Student: How does a binder grip a helix whose surface offers mostly small side chains, with charged ones scattered around them? The target is a lysozyme inhibitor LprI-like N-terminal domain-containing protein from Sphingomonas, and the binder is an 88-residue minibinder.

Target sequence: MLMAALAAATPTTRPSPTPGPQTQRALAEYKVADTAMVSQWRITNAFMKGKDAQDHRRSHFAFADALLTSQRAWIAYRDAACRVEGGVHAGDVRQALIVAQCKTALTNARRLQLKGLMASE

Starting binder: SEEEKESLIIEIMLKIVKIVFKYHEDMSIETEEKLLKILFTLLKPGLTEEDVKEIIKTLKKIKKDNPKIAKKVAEIIKLLKKLIEVMQ

Co-folded model of the target and the binder:
Amino acid sequence: MLMAALAAATPTTRPSPTPGPQTQRALAEYKVADTAMVSQWRITNAFMKGKDAQDHRRSHFAFADALLTSQRAWIAYRDAACRVEGGVHAGDVRQALIVAQCKTALTNARRLQLKGLMASE
Amino acid sequence: SEEEKESLIIEIMLKIVKIVFKYHEDMSIETEEKLLKILFTLLKPGLTEEDVKEIIKTLKKIKKDNPKIAKKVAEIIKLLKKLIEVMQ
Repeated sequence: MLMAALAAATPTTRPSPTPGPQTQRALAEYKVADTAMVSQWRITNAFMKGKDAQDHRRSHFAFADALLTSQRAWIAYRDAACRVEGGVHAGDVRQALIVAQCKTALTNARRLQLKGLMASE
Repeated sequence: SEEEKESLIIEIMLKIVKIVFKYHEDMSIETEEKLLKILFTLLKPGLTEEDVKEIIKTLKKIKKDNPKIAKKVAEIIKLLKKLIEVMQ
């Protein structure tokens, strides 16, 4: 027996509030942080694939797969953690600002962590 | 005005973000790093006219070296020149 999804009525459209100047700035800052982190992720991922190609140990460790798994877990963590932080201000005009600032801070920290994975020891 | 200055900075940042997102495979790692450095400079508290002039110098070199994005980089240079006028 299939659960038929009721067709949703067309939602009443409301104009979205225009973000204030501080929120617009914070959203742009997050876009910059995300762009920089994704650029570093591509570099670190290529480095890990290189480690896989050079790994001749008896038990292969899949460095690139482990990195990808860690990145997916981190994205889920970032989004959830910042949703909690923003939720303290749910219904407040500051909610979007706080979420953007939270994501920026976590994303900048992740970028540095990804860069650190390329350090030779 | 301060509002016009902030609006231009945001517009410039977002245009550069779009170039990196769309064309990262068409540019060297060095060029991408220069674009990212420009973005972080634009975020500086107390961005100076000299900072903006240095960004223009860097973008002119990127434009020359990267034909696929040259038109888009030229648009950004125009916005940066307008930003200098607003800052004066």

Tutor: It has to cover nonpolar surface while leaving charges with water or a partner. Here the binder's first two helices lie along the target from Q24 to R42. The structures are predictions, and every effect on binding comes from a computed assessment of the interface rather than an experiment. Each candidate is compared with the parent, the best design so far.

Student: The binder's L36, on helix 2, rests against target T35 and A36. What does L to I at position 36 do?

Tutor: It is predicted to stabilize the complex, so this candidate becomes the parent. I36 keeps only the contact with target A36. Elsewhere, binder I10 picks up target A28 and binder F40 reaches target R111, while binder H24 loses its hydrogen bond to target R42. Isoleucine branches nearer the backbone, which may let the helices settle differently.

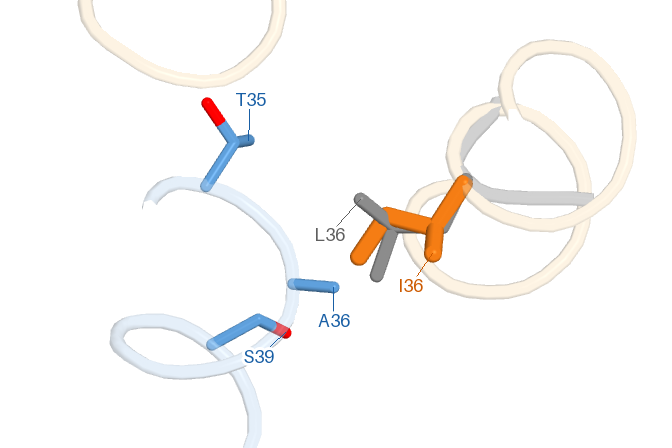
L to I at position 36 beside target T35, A36 and S39, with the old side chain gray, the new one orange and target residues blue. The close-ups each come from a single predicted structure, whose polar contacts are dashed; the discussion ignores those that don't recur across predictions.

Student: Binder F21, on helix 1, has no consistent contact with the target. What about F to Y at position 21?

Tutor: The prediction is a more stable complex, and the mutation is carried forward. Tyrosine finds no regular partner on the target either, so the contacts don't explain the gain.

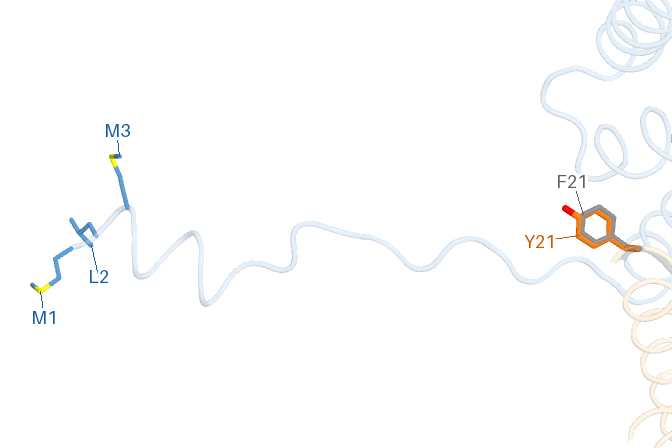
F to Y at position 21, with target M1, L2 and M3.

Student: On helix 1, binder E6 lies against target R25 and forms a salt bridge with it. How does E to Y at position 6 fare?

Tutor: It is predicted to destabilize the complex greatly, and E6 stays. The candidate has no reliable bound arrangement to inspect. Tyrosine lacks the negative charge that complements arginine, which is the likely cause.

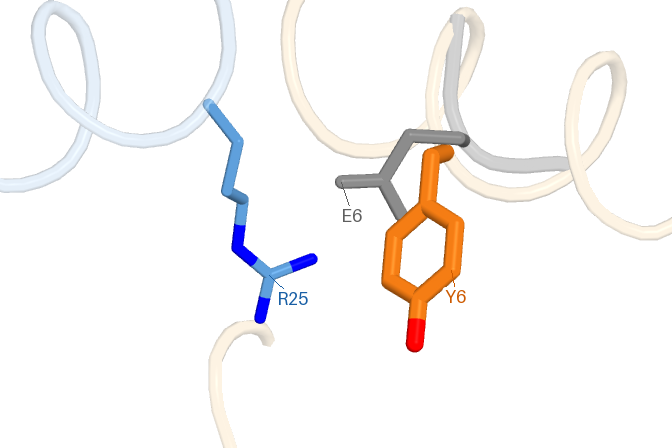
E to Y at position 6, overlaid on the parent's pose beside target R25.

Student: Further along that helix, binder I10 touches target Q24 and A28. What follows from I to M at position 10?

Tutor: A less stable complex is predicted, so the parent keeps isoleucine. M10 holds on to target A28 but not Q24. Binder M13 also meets target A28, while binder V17 leaves target V32. Flexible methionine may fill this spot less firmly than branched isoleucine.

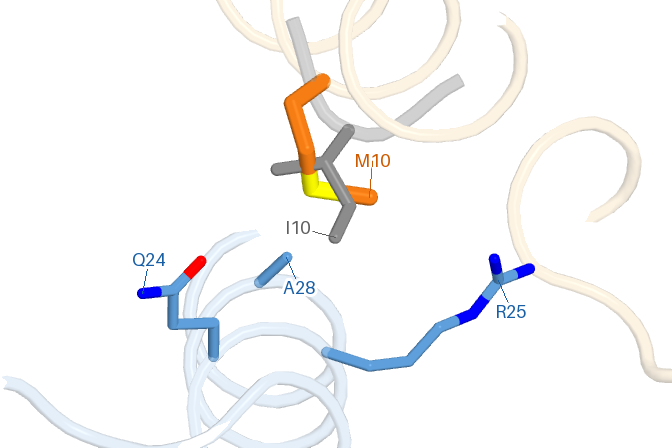
I to M at position 10, with target Q24, R25 and A28.

Student: Binder L39, on helix 2, sits against target V32. What happens with L to R at position 39?

Tutor: Strong destabilization is predicted, and the mutation is dropped. The binder can't be placed with confidence. Presumably a charge is costly to bury against valine, which offers it no partner.

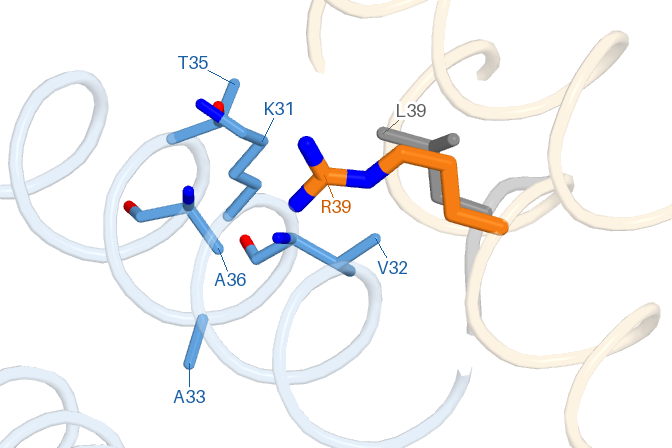
L to R at position 39, overlaid on the parent's pose near target K31, V32, T35 and A36.

Student: And L to S at position 39, replacing the same leucine against target V32?

Tutor: This is also predicted to destabilize the complex severely, so L39 remains. Serine still touches target V32, but such a small, polar side chain probably covers it poorly. A contact can survive while losing much of its value.

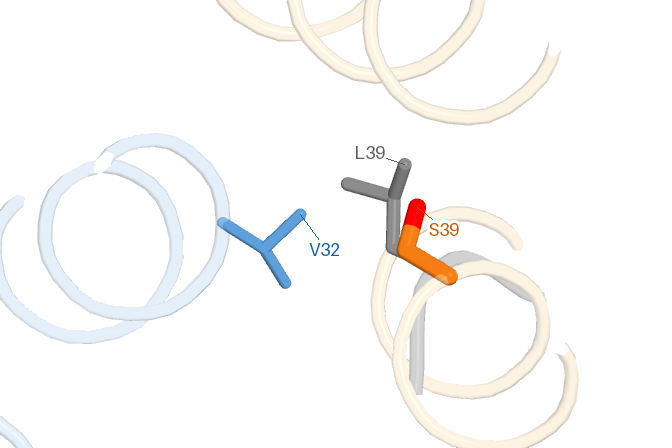
L to S at position 39, with target V32.

Student: Binder M13 reaches target V32 from helix 1. What does M to I at position 13 bring?

Tutor: It is predicted to stabilize the complex and joins I36 and Y21 in the parent. Yet I13 only grazes target A28 and V32. Binder L14, V17 and F40 also lose their contacts with target K31, V32 and R111, respectively. The contacts don't account for this result, though a less flexible side chain might help.

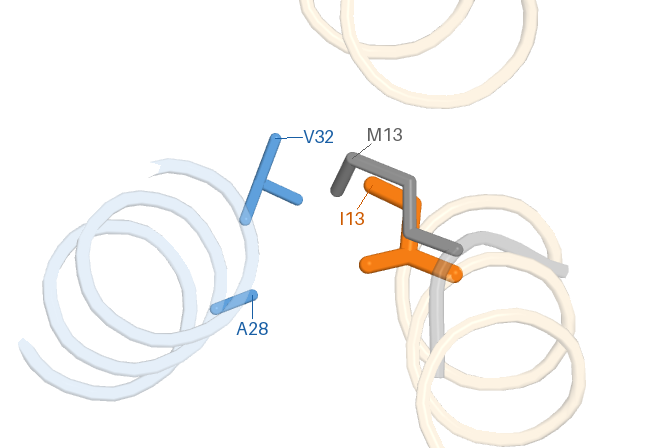
M to I at position 13, with target A28 and V32.

Student: Binder L43, on helix 2, leans on target E29 and V32 and has a backbone hydrogen bond to target R25. What about L to E at position 43?

Tutor: The complex is predicted to be far less stable, and the parent stands. No dependable binding mode emerges. Glutamate would put a negative charge near target E29 and take nonpolar cover from target V32, and either could hurt.

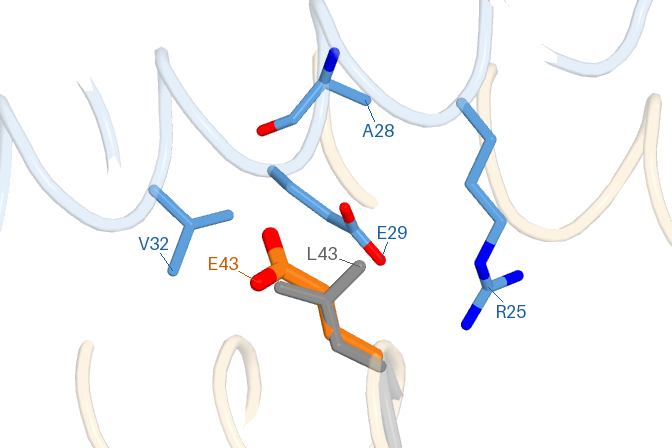
L to E at position 43, overlaid on the parent's pose near target R25, A28, E29 and V32.

Student: Returning to binder L39 and its contact with target V32, how does L to F at position 39 do?

Tutor: It is predicted to destabilize the complex sharply, so leucine is retained. Where this candidate would sit is uncertain. Phenylalanine is nonpolar, but its rigid ring may not fit. Together with arginine and serine, it suggests that both shape and nonpolar character matter here.

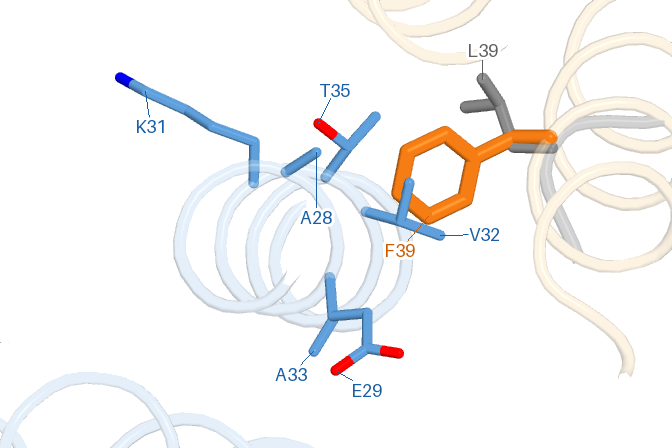
L to F at position 39, overlaid on the parent's pose near target A28, K31, V32 and T35.

Student: The parent's I36 touches target A36. What comes of I to M at position 36?

Tutor: Destabilization is predicted, and I36 stays. Methionine reaches both T35 and A36 on the target, as leucine does. Since both rank below isoleucine, compact shape seems to count for more here than reach.

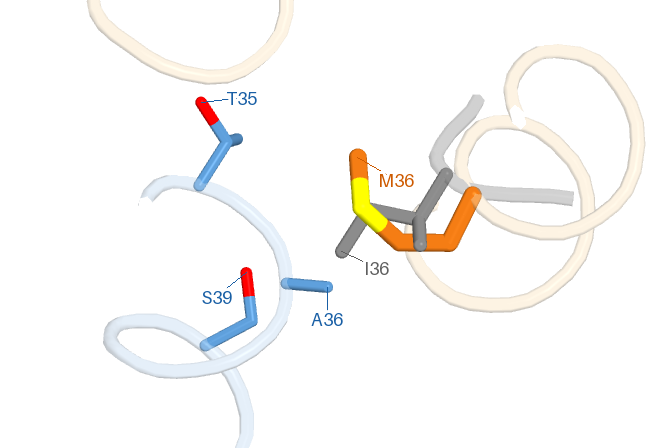
I to M at position 36, with target T35, A36 and S39.

Student: Binder F40, on helix 2, covers target V32 and A36. What is the effect of F to Y at position 40?

Tutor: Predicted stability is essentially unchanged, and the parent keeps phenylalanine. Tyrosine covers the same residues, and binder L14 regains target K31. The ring probably does the work, with room left for a hydroxyl.

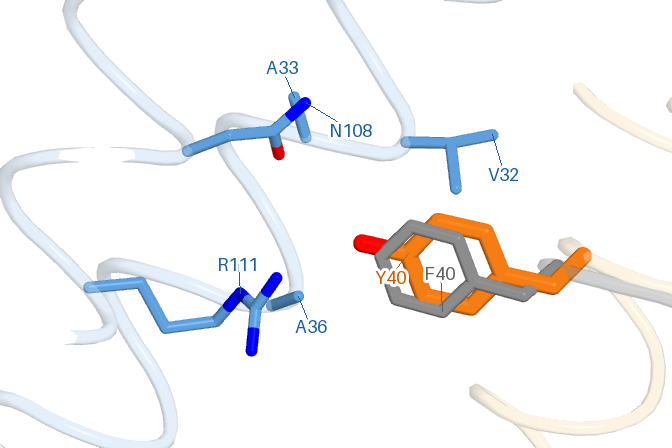
F to Y at position 40, with target V32, A36, N108 and R111.

Student: What if that ring over target V32 and A36 is replaced through F to P at position 40?

Tutor: That is predicted to destabilize the complex and isn't kept. Proline merely brushes target V32 and no longer meets target A36. It also lacks the backbone NH used in helical hydrogen bonds, so lost packing and a disturbed helix are both plausible causes.

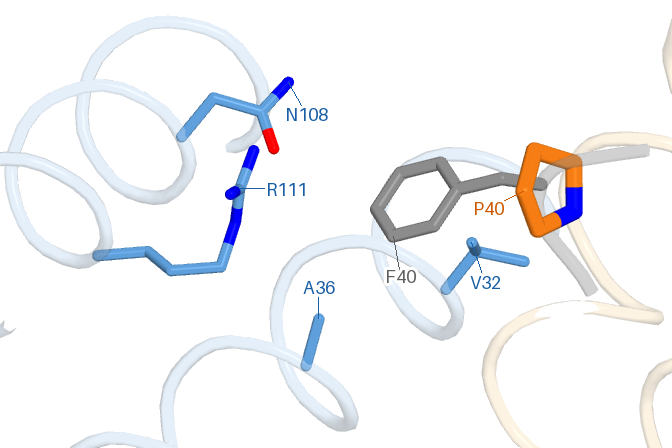
F to P at position 40, with target V32, A36, N108 and R111.

Student: Binder L43 has its backbone hydrogen bond to target R25 and its packing against target E29 and V32. How about L to F at position 43?

Tutor: The candidate is predicted to form a less stable complex, so leucine stays. Phenylalanine preserves those contacts and adds packing against target R25 and A28. Touching more residues needn't mean fitting better, and the ring may crowd the site.

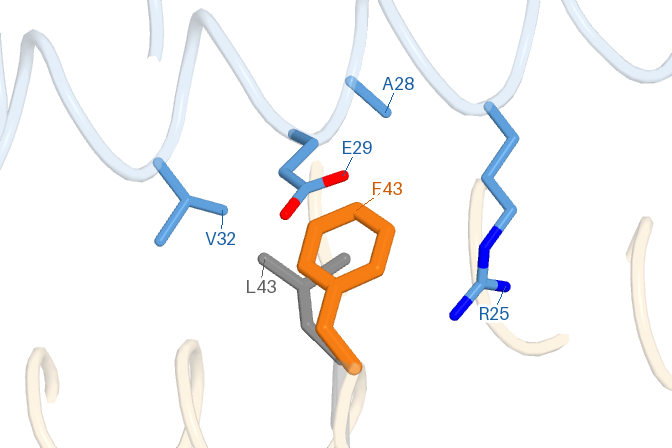
L to F at position 43, with target R25, A28, E29 and V32.

Student: Binder K18, on helix 1, makes no lasting contact with the target. What does K to D at position 18 do?

Tutor: It leaves predicted stability about where it is, and the parent is unchanged. Aspartate doesn't engage the target either, which probably explains why reversing the charge matters so little.

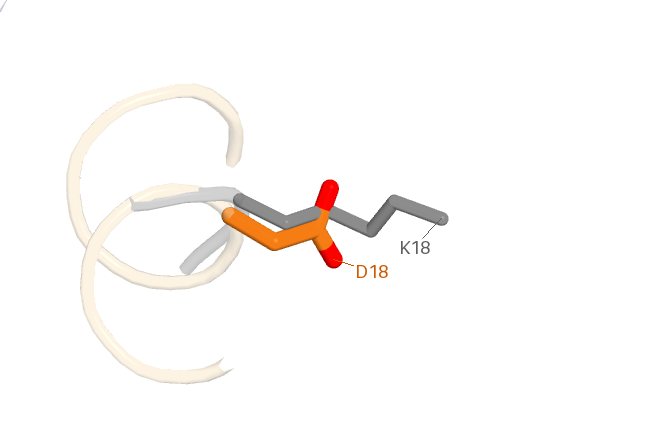
K to D at position 18, with no target residue close enough to be drawn.

Student: On helix 2, binder E32 forms a hydrogen bond to target S39 and a salt bridge with target R42. What happens with E to H at position 32?

Tutor: The mutation is predicted to destabilize the complex and is set aside. Histidine makes a hydrogen bond to target R42, and binder I36 gains target T35, but the salt bridge and the bond to target S39 are gone. A mostly neutral ring seems an incomplete substitute for a carboxylate that serves both partners.

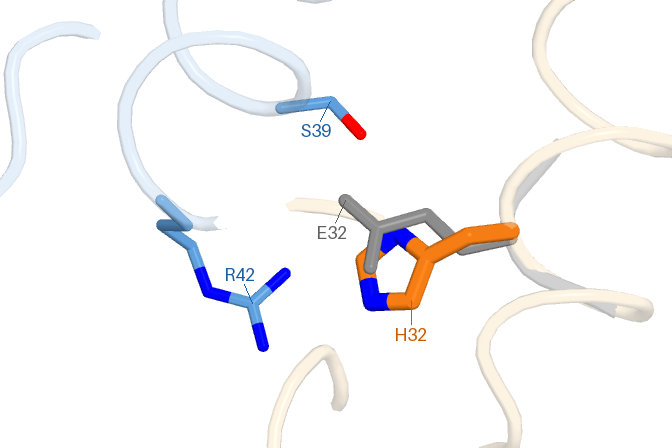
E to H at position 32, with target S39 and R42.

Student: And L to N at position 43, where the binder's leucine meets target E29 and V32 and has that backbone bond to target R25?

Tutor: A large destabilization is predicted, and L43 is retained. There is no trustworthy model of the bound candidate. Asparagine is close to leucine in size but polar, so the loss of nonpolar packing is a likely cause, and one that would also apply to glutamate.

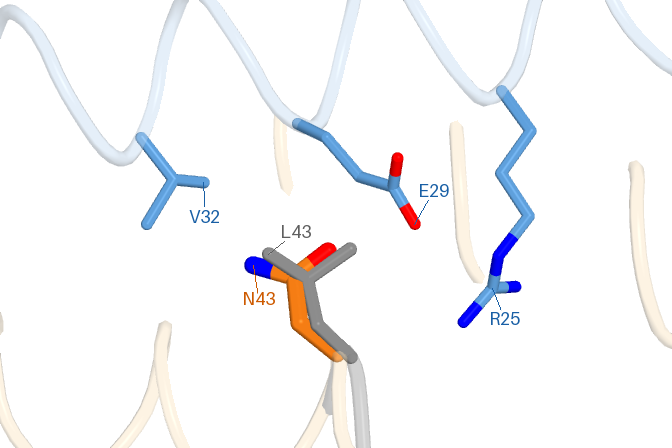
L to N at position 43, overlaid on the parent's pose near target R25, E29 and V32.

Student: Which design comes out best overall?

Tutor: The one combining L to I at position 36, F to Y at position 21 and M to I at position 13. Its complex is predicted to be far more stable than the starting one, and its interface is modelled with confidence.

Final binder: SEEEKESLIIEIILKIVKIVYKYHEDMSIETEEKLIKILFTLLKPGLTEEDVKEIIKTLKKIKKDNPKIAKKVAEIIKLLKKLIEVMQ

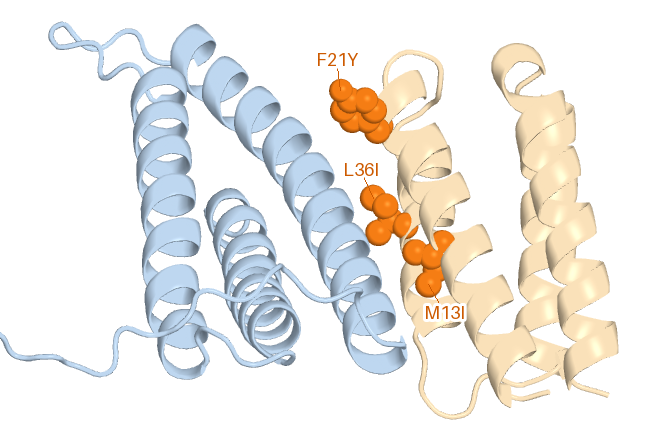
The whole final complex, with the target pale blue, the binder pale orange and the side chains that differ from the start as orange spheres.

Student: So what does this target want from a binder?

Tutor: The predictions favor a closely fitted nonpolar middle with an acidic residue at each end. Binder E6 pairs with target R25, while binder E32 engages target S39 and R42, with binder H24 also bonding to that arginine. Between them, binder L39, F40 and L43 gather around target V32. Leucine is preferred at binder positions 39 and 43, and either phenylalanine or tyrosine serves at 40.

Isoleucine is favored at binder position 36, against target A36, and at position 10, against target Q24 and A28. Binder V17 and V20 extend the packing to target K31 and T35, though no mutation tests them. Binder I13 and Y21 are favored for reasons the contacts leave open.

The predictions argue against removing either of those glutamates, using methionine at binder position 10 or 36, or putting proline at 40. At binder positions 39 and 43 they disfavor polar and charged side chains, and even the nonpolar bulk of phenylalanine.